# Fitting a nanobody to a mycobacterial STAS domain

A tryptophan on a helix near the end of the target chain offered a broad, flat ring for a binder to lie against. The target was a STAS domain-containing protein from Mycobacteriaceae, and the binder was a 120-residue nanobody. All structures and outcomes described here were predicted by computation, and none was measured.

Target sequence: MTFRRPRTRRRHRDRARFVCRVEHSTTIVAVRGDIDGSNAYDLLQEARGRTVIRHAPLILDLTAVTFLGADGLRTLLAISRRHASTAPPWIVVPGRAASRLLQIGDTARQIPTAESVHEALTILFWDDLVNG

Starting nanobody: QVQLVESGGGLVQPGGSLRLSCAASGFTLSDRVSSWVRQAPGEGFEWVSSISEDGTIKDGDSAKGRFTTSRDDAKNTLYLQMSNLQPEDTGVYYCATLIRVGGQYSGLSWGQGTQVTVSS

In silico complex, binder last:
């Protein structure tokens, strides 16, 4: 039996680090490491905090994510389903690990993606031009 | 392979007209939101106009009254008819497309642009 021991440390999320920066009035949340059931809720709260509370567009940069599990995917889908039309736009830069899971799991294409942070910034700039 | 190719730019005198074309290949234009965007020398990008999947047109301030955007689905080509051109309309004109995903934009594609110069 393979026992996967998510370190259940409760409030510590040792498997991933979240780093936030701002470029061109857009919040970029970069995630490094593994996203699984132990920290997927933190990912949801970061995304919600940046789009709802700070009223700024969001790039979720997963390019340094080494593992995205099913709970991580469910979290991205939940962000998409809960995203109000009046909320600032968001977009995911998935990177290699997340791209494979999104190809398999986001078959209804509910998660907006870009291939790089630069492309994501361009798309968000475009959205602001058209809708802003 | 997705490709957008702009053409129709050139040198015109103030008050003149030009028709820009953007030929799309590798995808169907009417499946995407298509836009014209321009960049003047030393300035940022300015949105000119957009046409939605269903054909709804939205114009930026610079286009109203002078520029007309249209799409020919049979030729898979986007057009920008420009009239009464002025020197401030000088710049590189790009067509770009986006897909809607979950109510958001995704899948940006740009052409390489076509130069429009309005000068005496």
């Amino acid at each position: 039996m393979t026992f996967r021991r998510p370190r259940t440390r409760r409030r510590h999320r040792d498997r991933a680090r979240f780093v936030c920066r701002v470029e061109h009035s857009t919040t970029i949340v970069a995630v490094r490491g593994d996203i699984d059931g132990s920290n997927a809720y933190d990912l949801l709260q970061e995304a919600r905090g940046r789009t709802v509370i700070r009223h700024a567009p969001l790039i979720l940069d997963l390019t340094a994510v080494t593992f995205l599990g099913a709970d991580g995917l469910r979290t991205l889908l939940a962000i998409s389903r809960r995203h109000a039309s009046t909320a600032p736009p968001w977009i995911v830069v998935p990177g290699r690990a997340a791209s494979r899971l999104l190809q398999i799991g986001d078959t209804a294409r509910q998660i907006p993606t870009a291939e790089s942070v630069h492309e994501a910034l361009t798309i968000l700039f475009w959205d602001d031009l058209v809708n802003g | 392979q997705v490709q957008l190719v702009e053409s129709g730019g050139g040198l015109v005198q103030p008050g003149g007209s030009l028709r820009l074309s953007c030929a799309a290949s590798g995808f169907t234009l009417s499946d995407r939101v298509s836009s014209w965007v321009r960049q003047a020398p030393g300035e940022g990008f300015e949105w000119v106009s957009s046409i939605s999947e269903d054909g709804t047109i939205k114009d930026g301030d610079s286009a109203k009254g002078r520029f007309t955007t249209s799409r020919d689905d049979a030729k898979n080509t986007l057009y920008l008819q420009m009239s009464n051109l002025q020197p401030e309309d000088t710049g590189v004109y790009y067509c770009a497309t986006l897909i809607r995903v979950g109510g958001q934009y995704s899948g940006l594609s740009w052409g390489q642009g076509t130069q429009v110069t309005v000068s005496s």

Numbering runs sequentially along each chain, not by an antibody scheme. At the start, the target's tryptophan, W126, was met by binder S35, V37, L98 and Y105. Binder W47, K58 and L108 touched other helical residues nearby, while V101, Q104 and S106 of CDR3 reached the loops and strand around target W90 and P112. Each mutant was compared with the baseline, the best design up to that point.

## L98I, G102D and Y105S

As a result of L98I, G102D and Y105S, predicted affinity toward the target fell. In the binder's CDR3, L98 had rested against target I123 and W126, and Y105 against W126 and D127, while G102 had no steady partner. Serine cannot cover the area of a tyrosine ring, which may have left the helix exposed. The mutant could not be placed reliably, however, so its contacts were unknown.

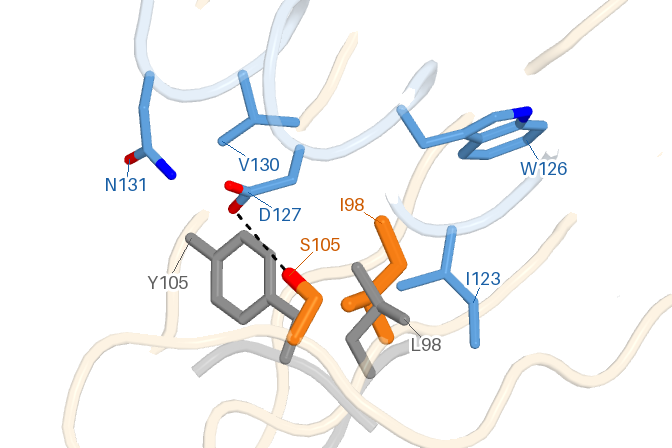
Y105S and L98I are shown near target I123, W126 and D127, with old side chains gray, new ones orange and target residues blue. These views use one predicted model apiece and draw its polar contacts as dashes; a bond that most other predictions lack is treated as absent in the text.

## L98V and Y105M

Introduced into the starting binder, L98V and Y105M were a large improvement for predicted binding. The shorter V98 kept its contact with target W126 and gave up I123. Binder M105 left W126 and lay against target D127 and V130. A compact valine and a flexible methionine may have let CDR3 settle more comfortably on the helix, though neither swap was tested alone. This mutant became the baseline.

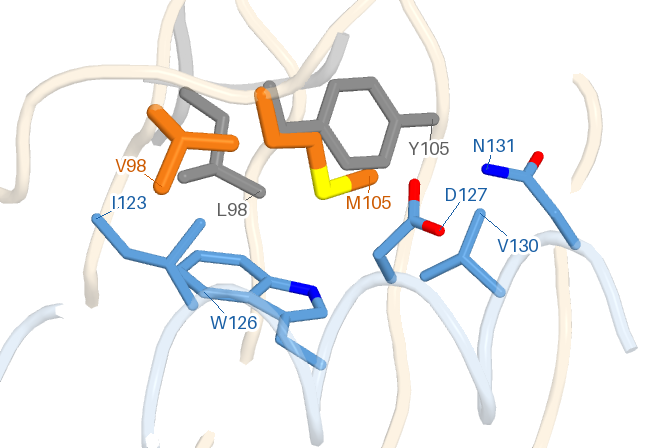
Y105M and L98V are shown with target I123, W126, D127 and V130.

## S34M and M105L

S34M with M105L was strongly unfavorable for modelled binding. Binder S34, in CDR1, had made no consistent contact, whereas M105 had touched target D127 and V130. No reliable complex emerged. Branched leucine may have fitted the helix less well than methionine, or the added bulk at 34 may have disturbed the nanobody itself.

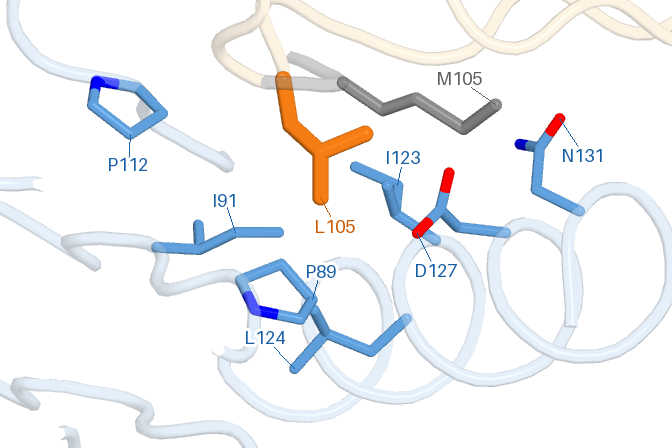
M105L is shown with target P112, I123 and D127.

## S50N and S106K

S50N and S106K rendered the binder far less potent in the prediction. Binder S50, in CDR2, had only grazed target V130, but S106 had sat against target P112 and hydrogen-bonded to the backbone of T113. A long, charged lysine would probably struggle to reproduce that close approach, although the mutant gave no dependable structure to inspect.

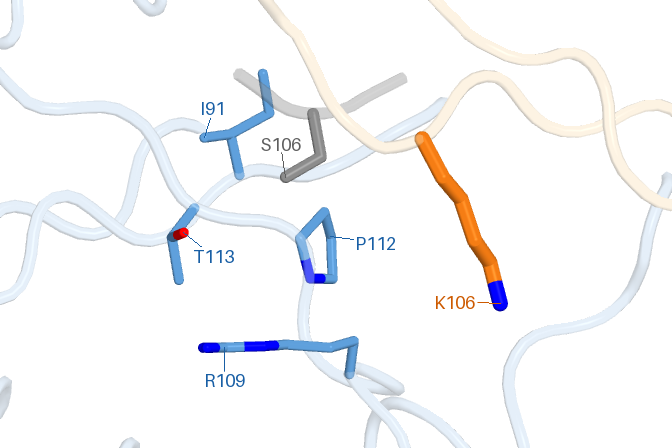
S106K is shown beside target R109, P112 and T113.

## V33T, K58A and S106N

V33T, K58A and S106N seemed to diminish computed affinity sharply, leaving the binding mode uncertain. Binder V33 had brushed target W126 and V130, and K58 had leaned on V130 and hydrogen-bonded to its backbone. Alanine cannot make that side-chain bond, and asparagine at 106 may have missed the one to target T113, so two polar anchors were at risk together.

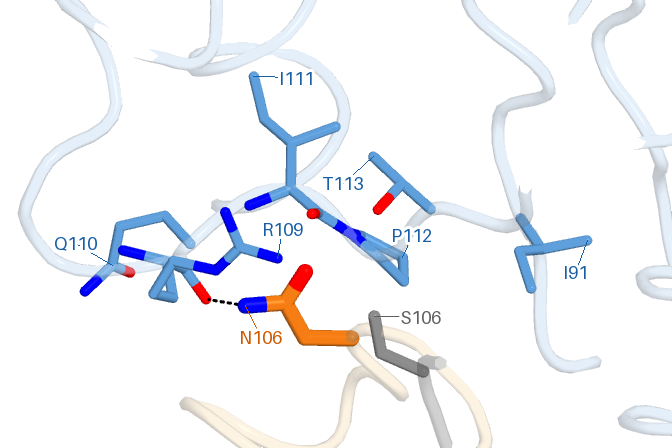
S106N is shown with target I111, P112 and T113.

## G102T and S106T

As a result of G102T and S106T, much predicted affinity was lost, along with any well-defined placement. Threonine preserved the hydroxyl at binder position 106 but added a methyl group, possibly crowding target P112. Binder G102 had only skimmed target R109 and Q110, yet its flexible backbone may have helped CDR3 turn. Either swap could have been responsible.

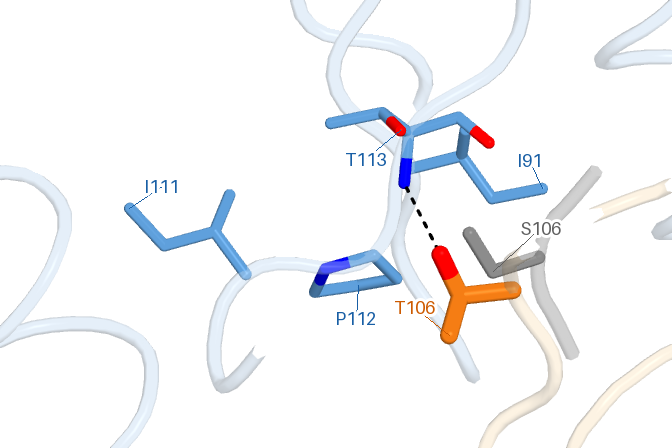
S106T is shown with target I91, P112 and T113.

## S50A, R100N and S106M

Introduced into the baseline, S50A, R100N and S106M were a major setback for predicted binding. Binder S50 and R100 had made only glancing contact with target V130 and N131, respectively. The clearest chemical loss was again at 106, where methionine had no hydroxyl to offer the backbone of target T113. Without a trustworthy complex, that explanation remained an inference.

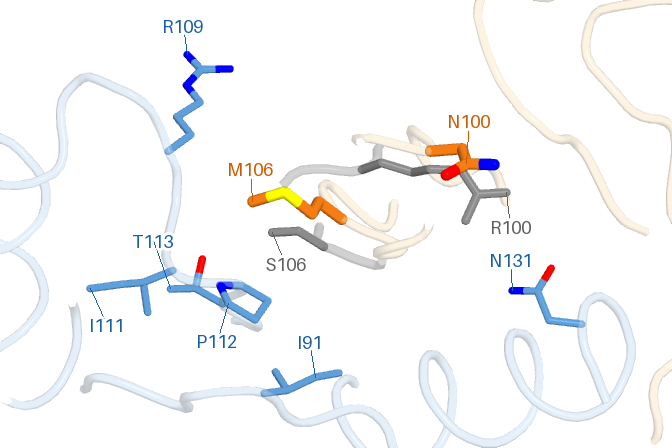
S106M and R100N are shown with target P112, T113 and N131.

## S35R, A96L and S106G

S35R, A96L and S106G were highly unfavorable for computed binding, and the mutant found no convincing position. Binder S35 and A96 had both placed small side chains against target W126, where arginine and leucine probably left too little room for the ring. Glycine at 106 also removed the side chain that had met target P112 and T113.

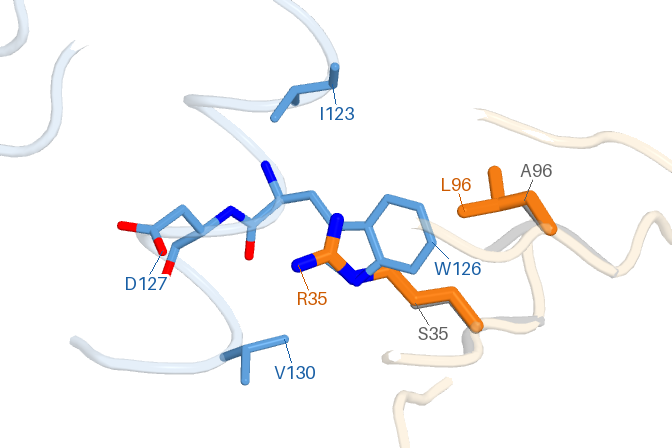
S35R and A96L, overlaid on the baseline's pose, are shown near target I123 and W126.

## S35T, A96Q and V101L

S35T, A96Q and V101L rendered the binder much less potent in the model, with no clear bound arrangement. Two binder residues beside target W126 had again grown larger. V101, meanwhile, had nestled along the target loop from R109 through P112. Leucine is similarly hydrophobic but longer and differently branched, so it may have matched that loop poorly.

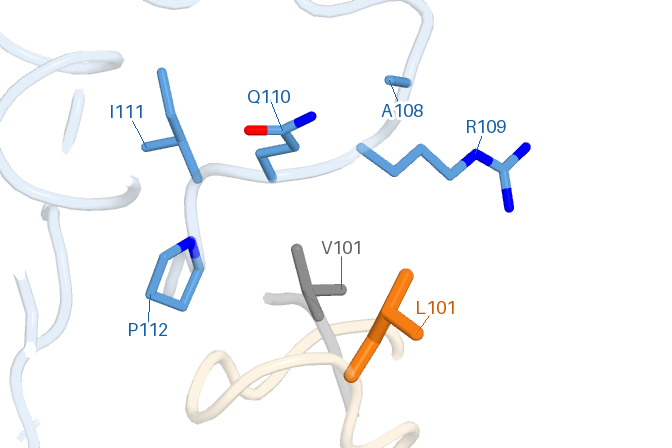
V101L, overlaid on the baseline's pose, is shown along target R109 through P112.

## Q104H and M105F

Q104H and M105F seemed to enhance predicted affinity. Binder H104 kept glutamine's contacts with target P89, W90 and P112, but hydrogen-bonded to the backbone of H83 instead of W90. Binder F105 retained target D127 and V130, added W126 and made a backbone hydrogen bond to D127. A flat, nonpolar ring plausibly suited the surface beside the tryptophan, although the gain belonged to the pair. Both swaps entered the baseline.

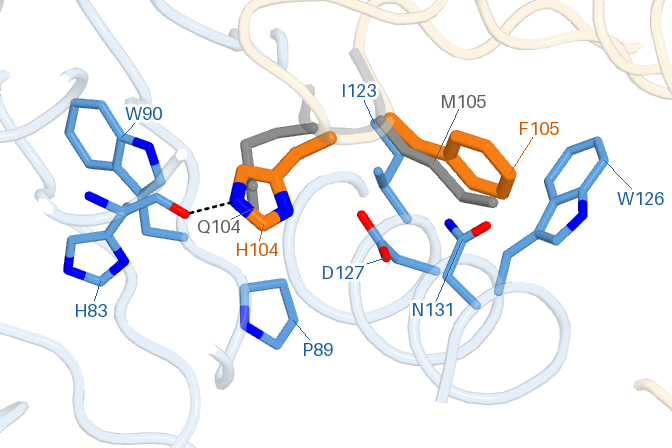
M105F and Q104H are shown with target H83, W90, W126 and D127.

## S50P and F105H

As a result of S50P and F105H, modelled affinity dropped steeply. In the new baseline, binder S50 had hydrogen-bonded to target W126, whereas proline lacked the hydroxyl and touched L129 and V130 instead. Binder H105 hydrogen-bonded to target D127 and still met V130, but no longer reached W126. Both swaps thus withdrew contact from the tryptophan, which likely outweighed a new contact between binder W47 and target T122.

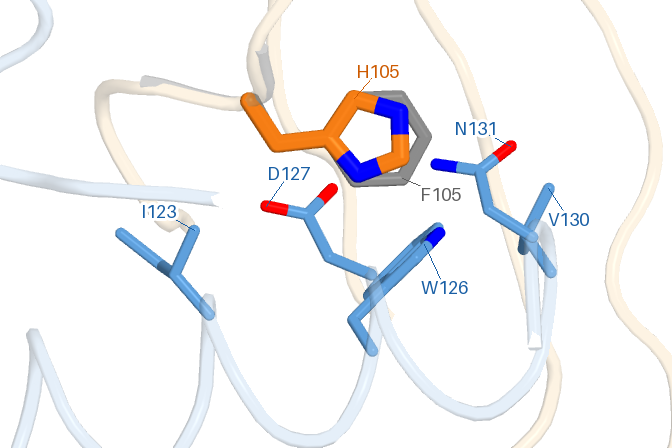
F105H is shown with target W126, D127 and V130.

## A96I and V101P

Introduced together, A96I and V101P were a severe setback for expected binding, and the new contacts could not be established. Isoleucine added bulk where binder A96 had adjoined target W126. Proline restricts the backbone and may have bent CDR3 away from target R109 through P112, the stretch V101 had covered.

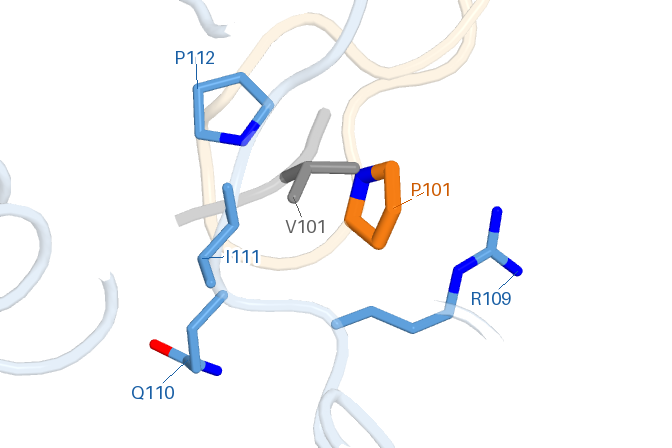
V101P, overlaid on the baseline's pose, is shown with target R109, Q110, I111 and P112.

## S35G, I99E and H104Q

S35G, I99E and H104Q were favorable for predicted binding. Binder I99 had scarcely reached target R109, but negatively charged E99 formed a salt bridge with it. The restored Q104 hydrogen-bonded to the backbone of target W90 in place of H83.

Binder G35 gave up serine's hydrogen bond and most of its contact with target W126, and F105 lost its backbone bond to D127. In exchange, binder S50 settled against target W126, and binder W47 against T122. The salt bridge was an appealing explanation, but extra room around the tryptophan may also have helped. All three swaps were carried forward as the baseline.

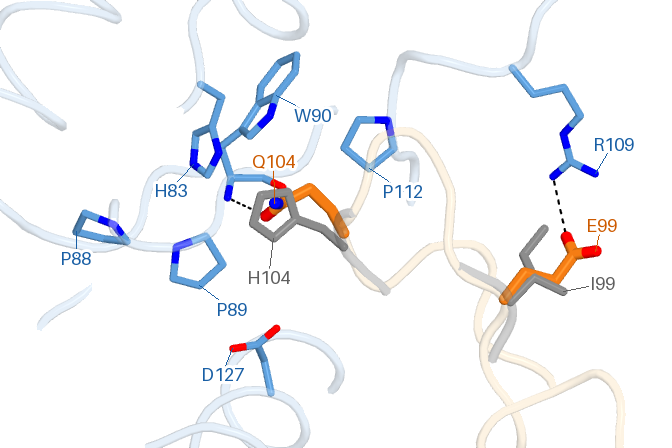
H104Q and I99E are shown with target H83, W90, R109 and P112.

## G35N and L108G

G35N and L108G rendered the binder far less potent by prediction. Binder L108, in CDR3, had spanned target E119, T122, I123 and W126 along one face of the helix. Glycine removed that hydrophobic cover, while asparagine at 35 added bulk near W126. Either change might explain why no stable placement was predicted.

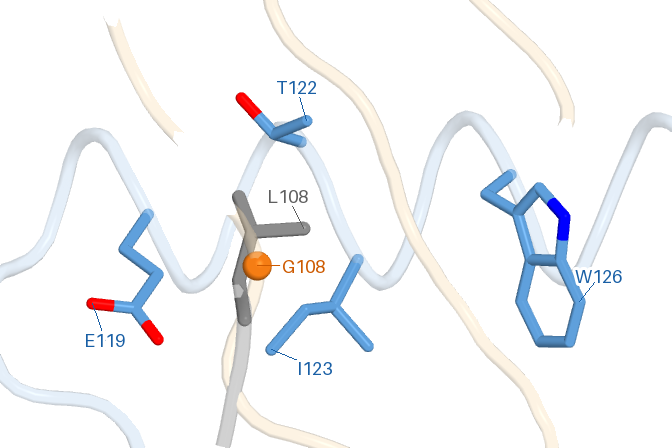
L108G is shown with target E119, T122, I123 and W126.

## G35D and L108Y

G35D and L108Y seemed to diminish modelled affinity greatly, leaving the complex unresolved. Aspartate at binder position 35 would have put a charge near target W126, where shedding water could be costly. Tyrosine at 108 is longer and more rigid than leucine and may not have fitted against target T122 and I123.

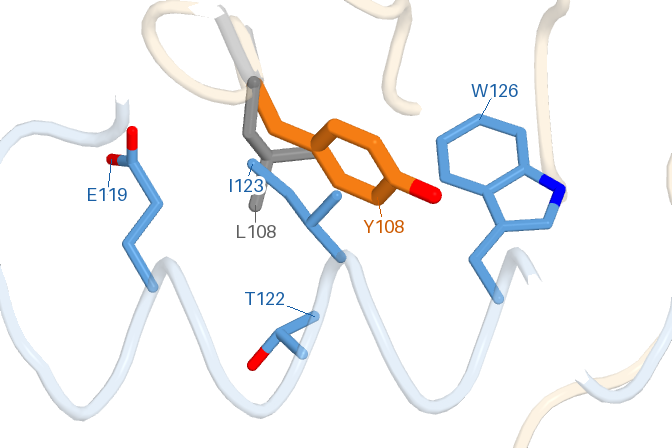
L108Y, overlaid on the baseline's pose, is shown with target E119, T122, I123 and W126.

## G35R and V101L

As a result of G35R and V101L, a great deal of computed affinity was lost, and no credible pose remained. Both residues had appeared in earlier unfavorable mutants, though never alone. Crowding of target W126 by arginine and a poorer fit of leucine along target R109 through P112 both remained plausible.

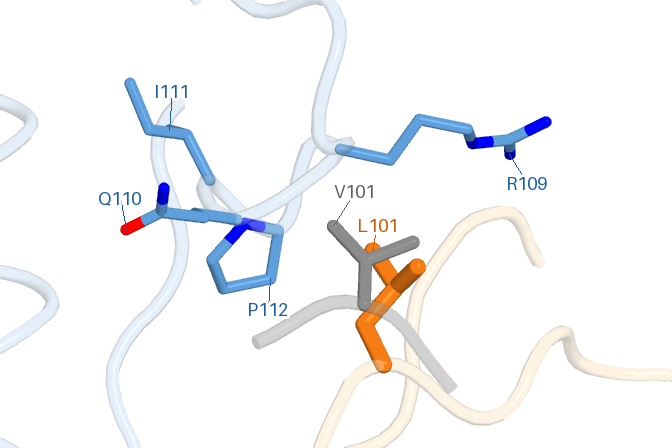
V101L is shown beside target R109, Q110, I111 and P112.

## D59I, V101I and F105W

Introduced into the baseline, D59I, V101I and F105W were a large setback for predicted binding. Binder I101 kept valine's partners, and I59 lost only a faint touch on target L129. Binder W105 hydrogen-bonded to target D127 and met I123, but left W126 and V130. Target W126 also lost its hydrogen bond with binder S50 and its contact with L108, suggesting that the larger ring had unsettled the surrounding interface.

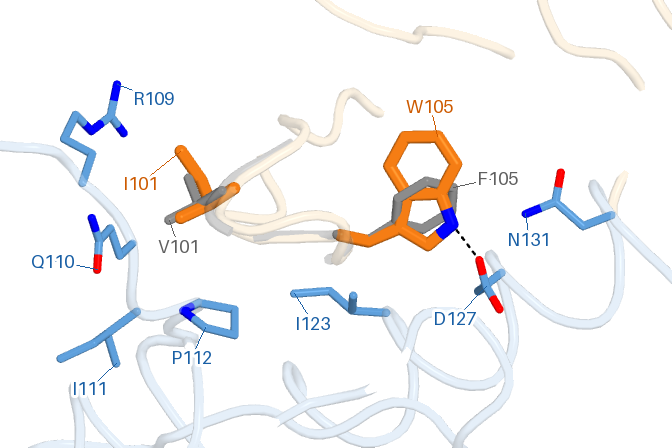
F105W and V101I are shown with target R109 through P112, I123 and D127.

## S106K and L108Y

S106K and L108Y were strongly unfavorable for modelled binding. The binder lost both the serine that had bonded to target T113 and the leucine that had lain along the target helix. The larger replacements probably fitted poorly, but the mutant's placement was too uncertain to separate their effects.

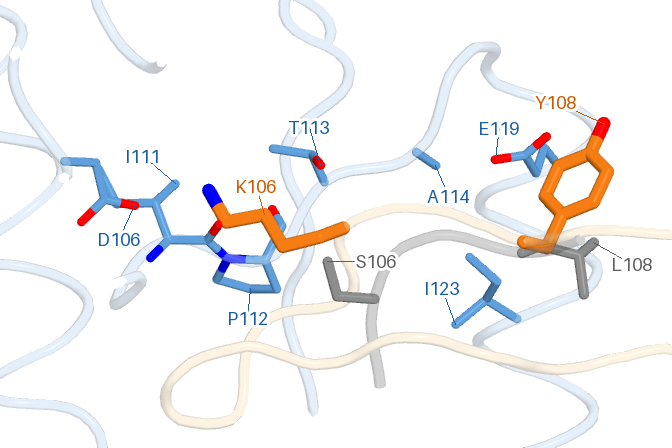
L108Y and S106K, overlaid on the baseline's pose, are shown with target P112, T113, E119 and I123.

## The resulting design and the target's preferences

The best design overall carried S35G, L98V, I99E and Y105F relative to the start. It was predicted to bind far better, with a confidently modelled interface.

Final nanobody: QVQLVESGGGLVQPGGSLRLSCAASGFTLSDRVSGWVRQAPGEGFEWVSSISEDGTIKDGDSAKGRFTTSRDDAKNTLYLQMSNLQPEDTGVYYCATVERVGGQFSGLSWGQGTQVTVSS

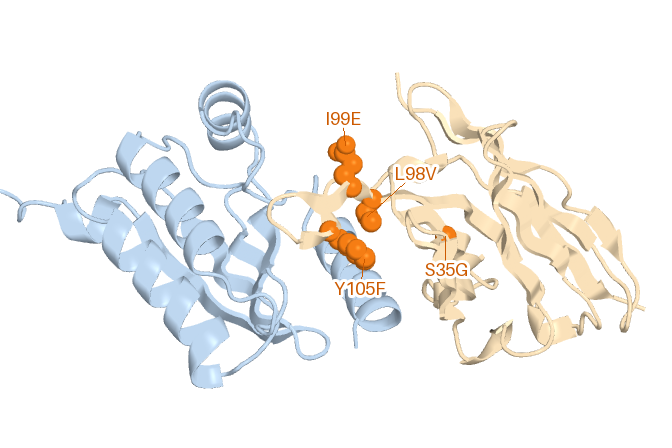
The whole complex is shown with the target pale blue, the binder pale orange and side chains that differ from the start as orange spheres.

The predictions favored a binder that surrounded target W126 without crowding it. Small binder residues V33, S50, A96 and V98 met the ring, with S50 supplying a hydrogen bond and G35 leaving space. Larger hydrophobic residues W47, F105, L108 and W110 covered the helix. On the neighboring loops and strand, the favored binder offered an acid at 99 for target R109, valine at 101 for R109 through P112, and hydrogen bonds from Q104 to the backbone of target W90 and from S106 and G107 to that of T113.

Because swaps always came in groups, the warnings are inferences. The predictions disfavored mutants with anything larger than serine at binder position 35 or alanine at 96, and every mutant that replaced S50, V101, S106 or L108. At 105, methionine and phenylalanine accompanied gains, whereas serine, leucine, histidine and tryptophan accompanied losses. Mutants that gained a side-chain hydrogen bond to target D127 while giving up contact with W126 were predicted to bind much worse.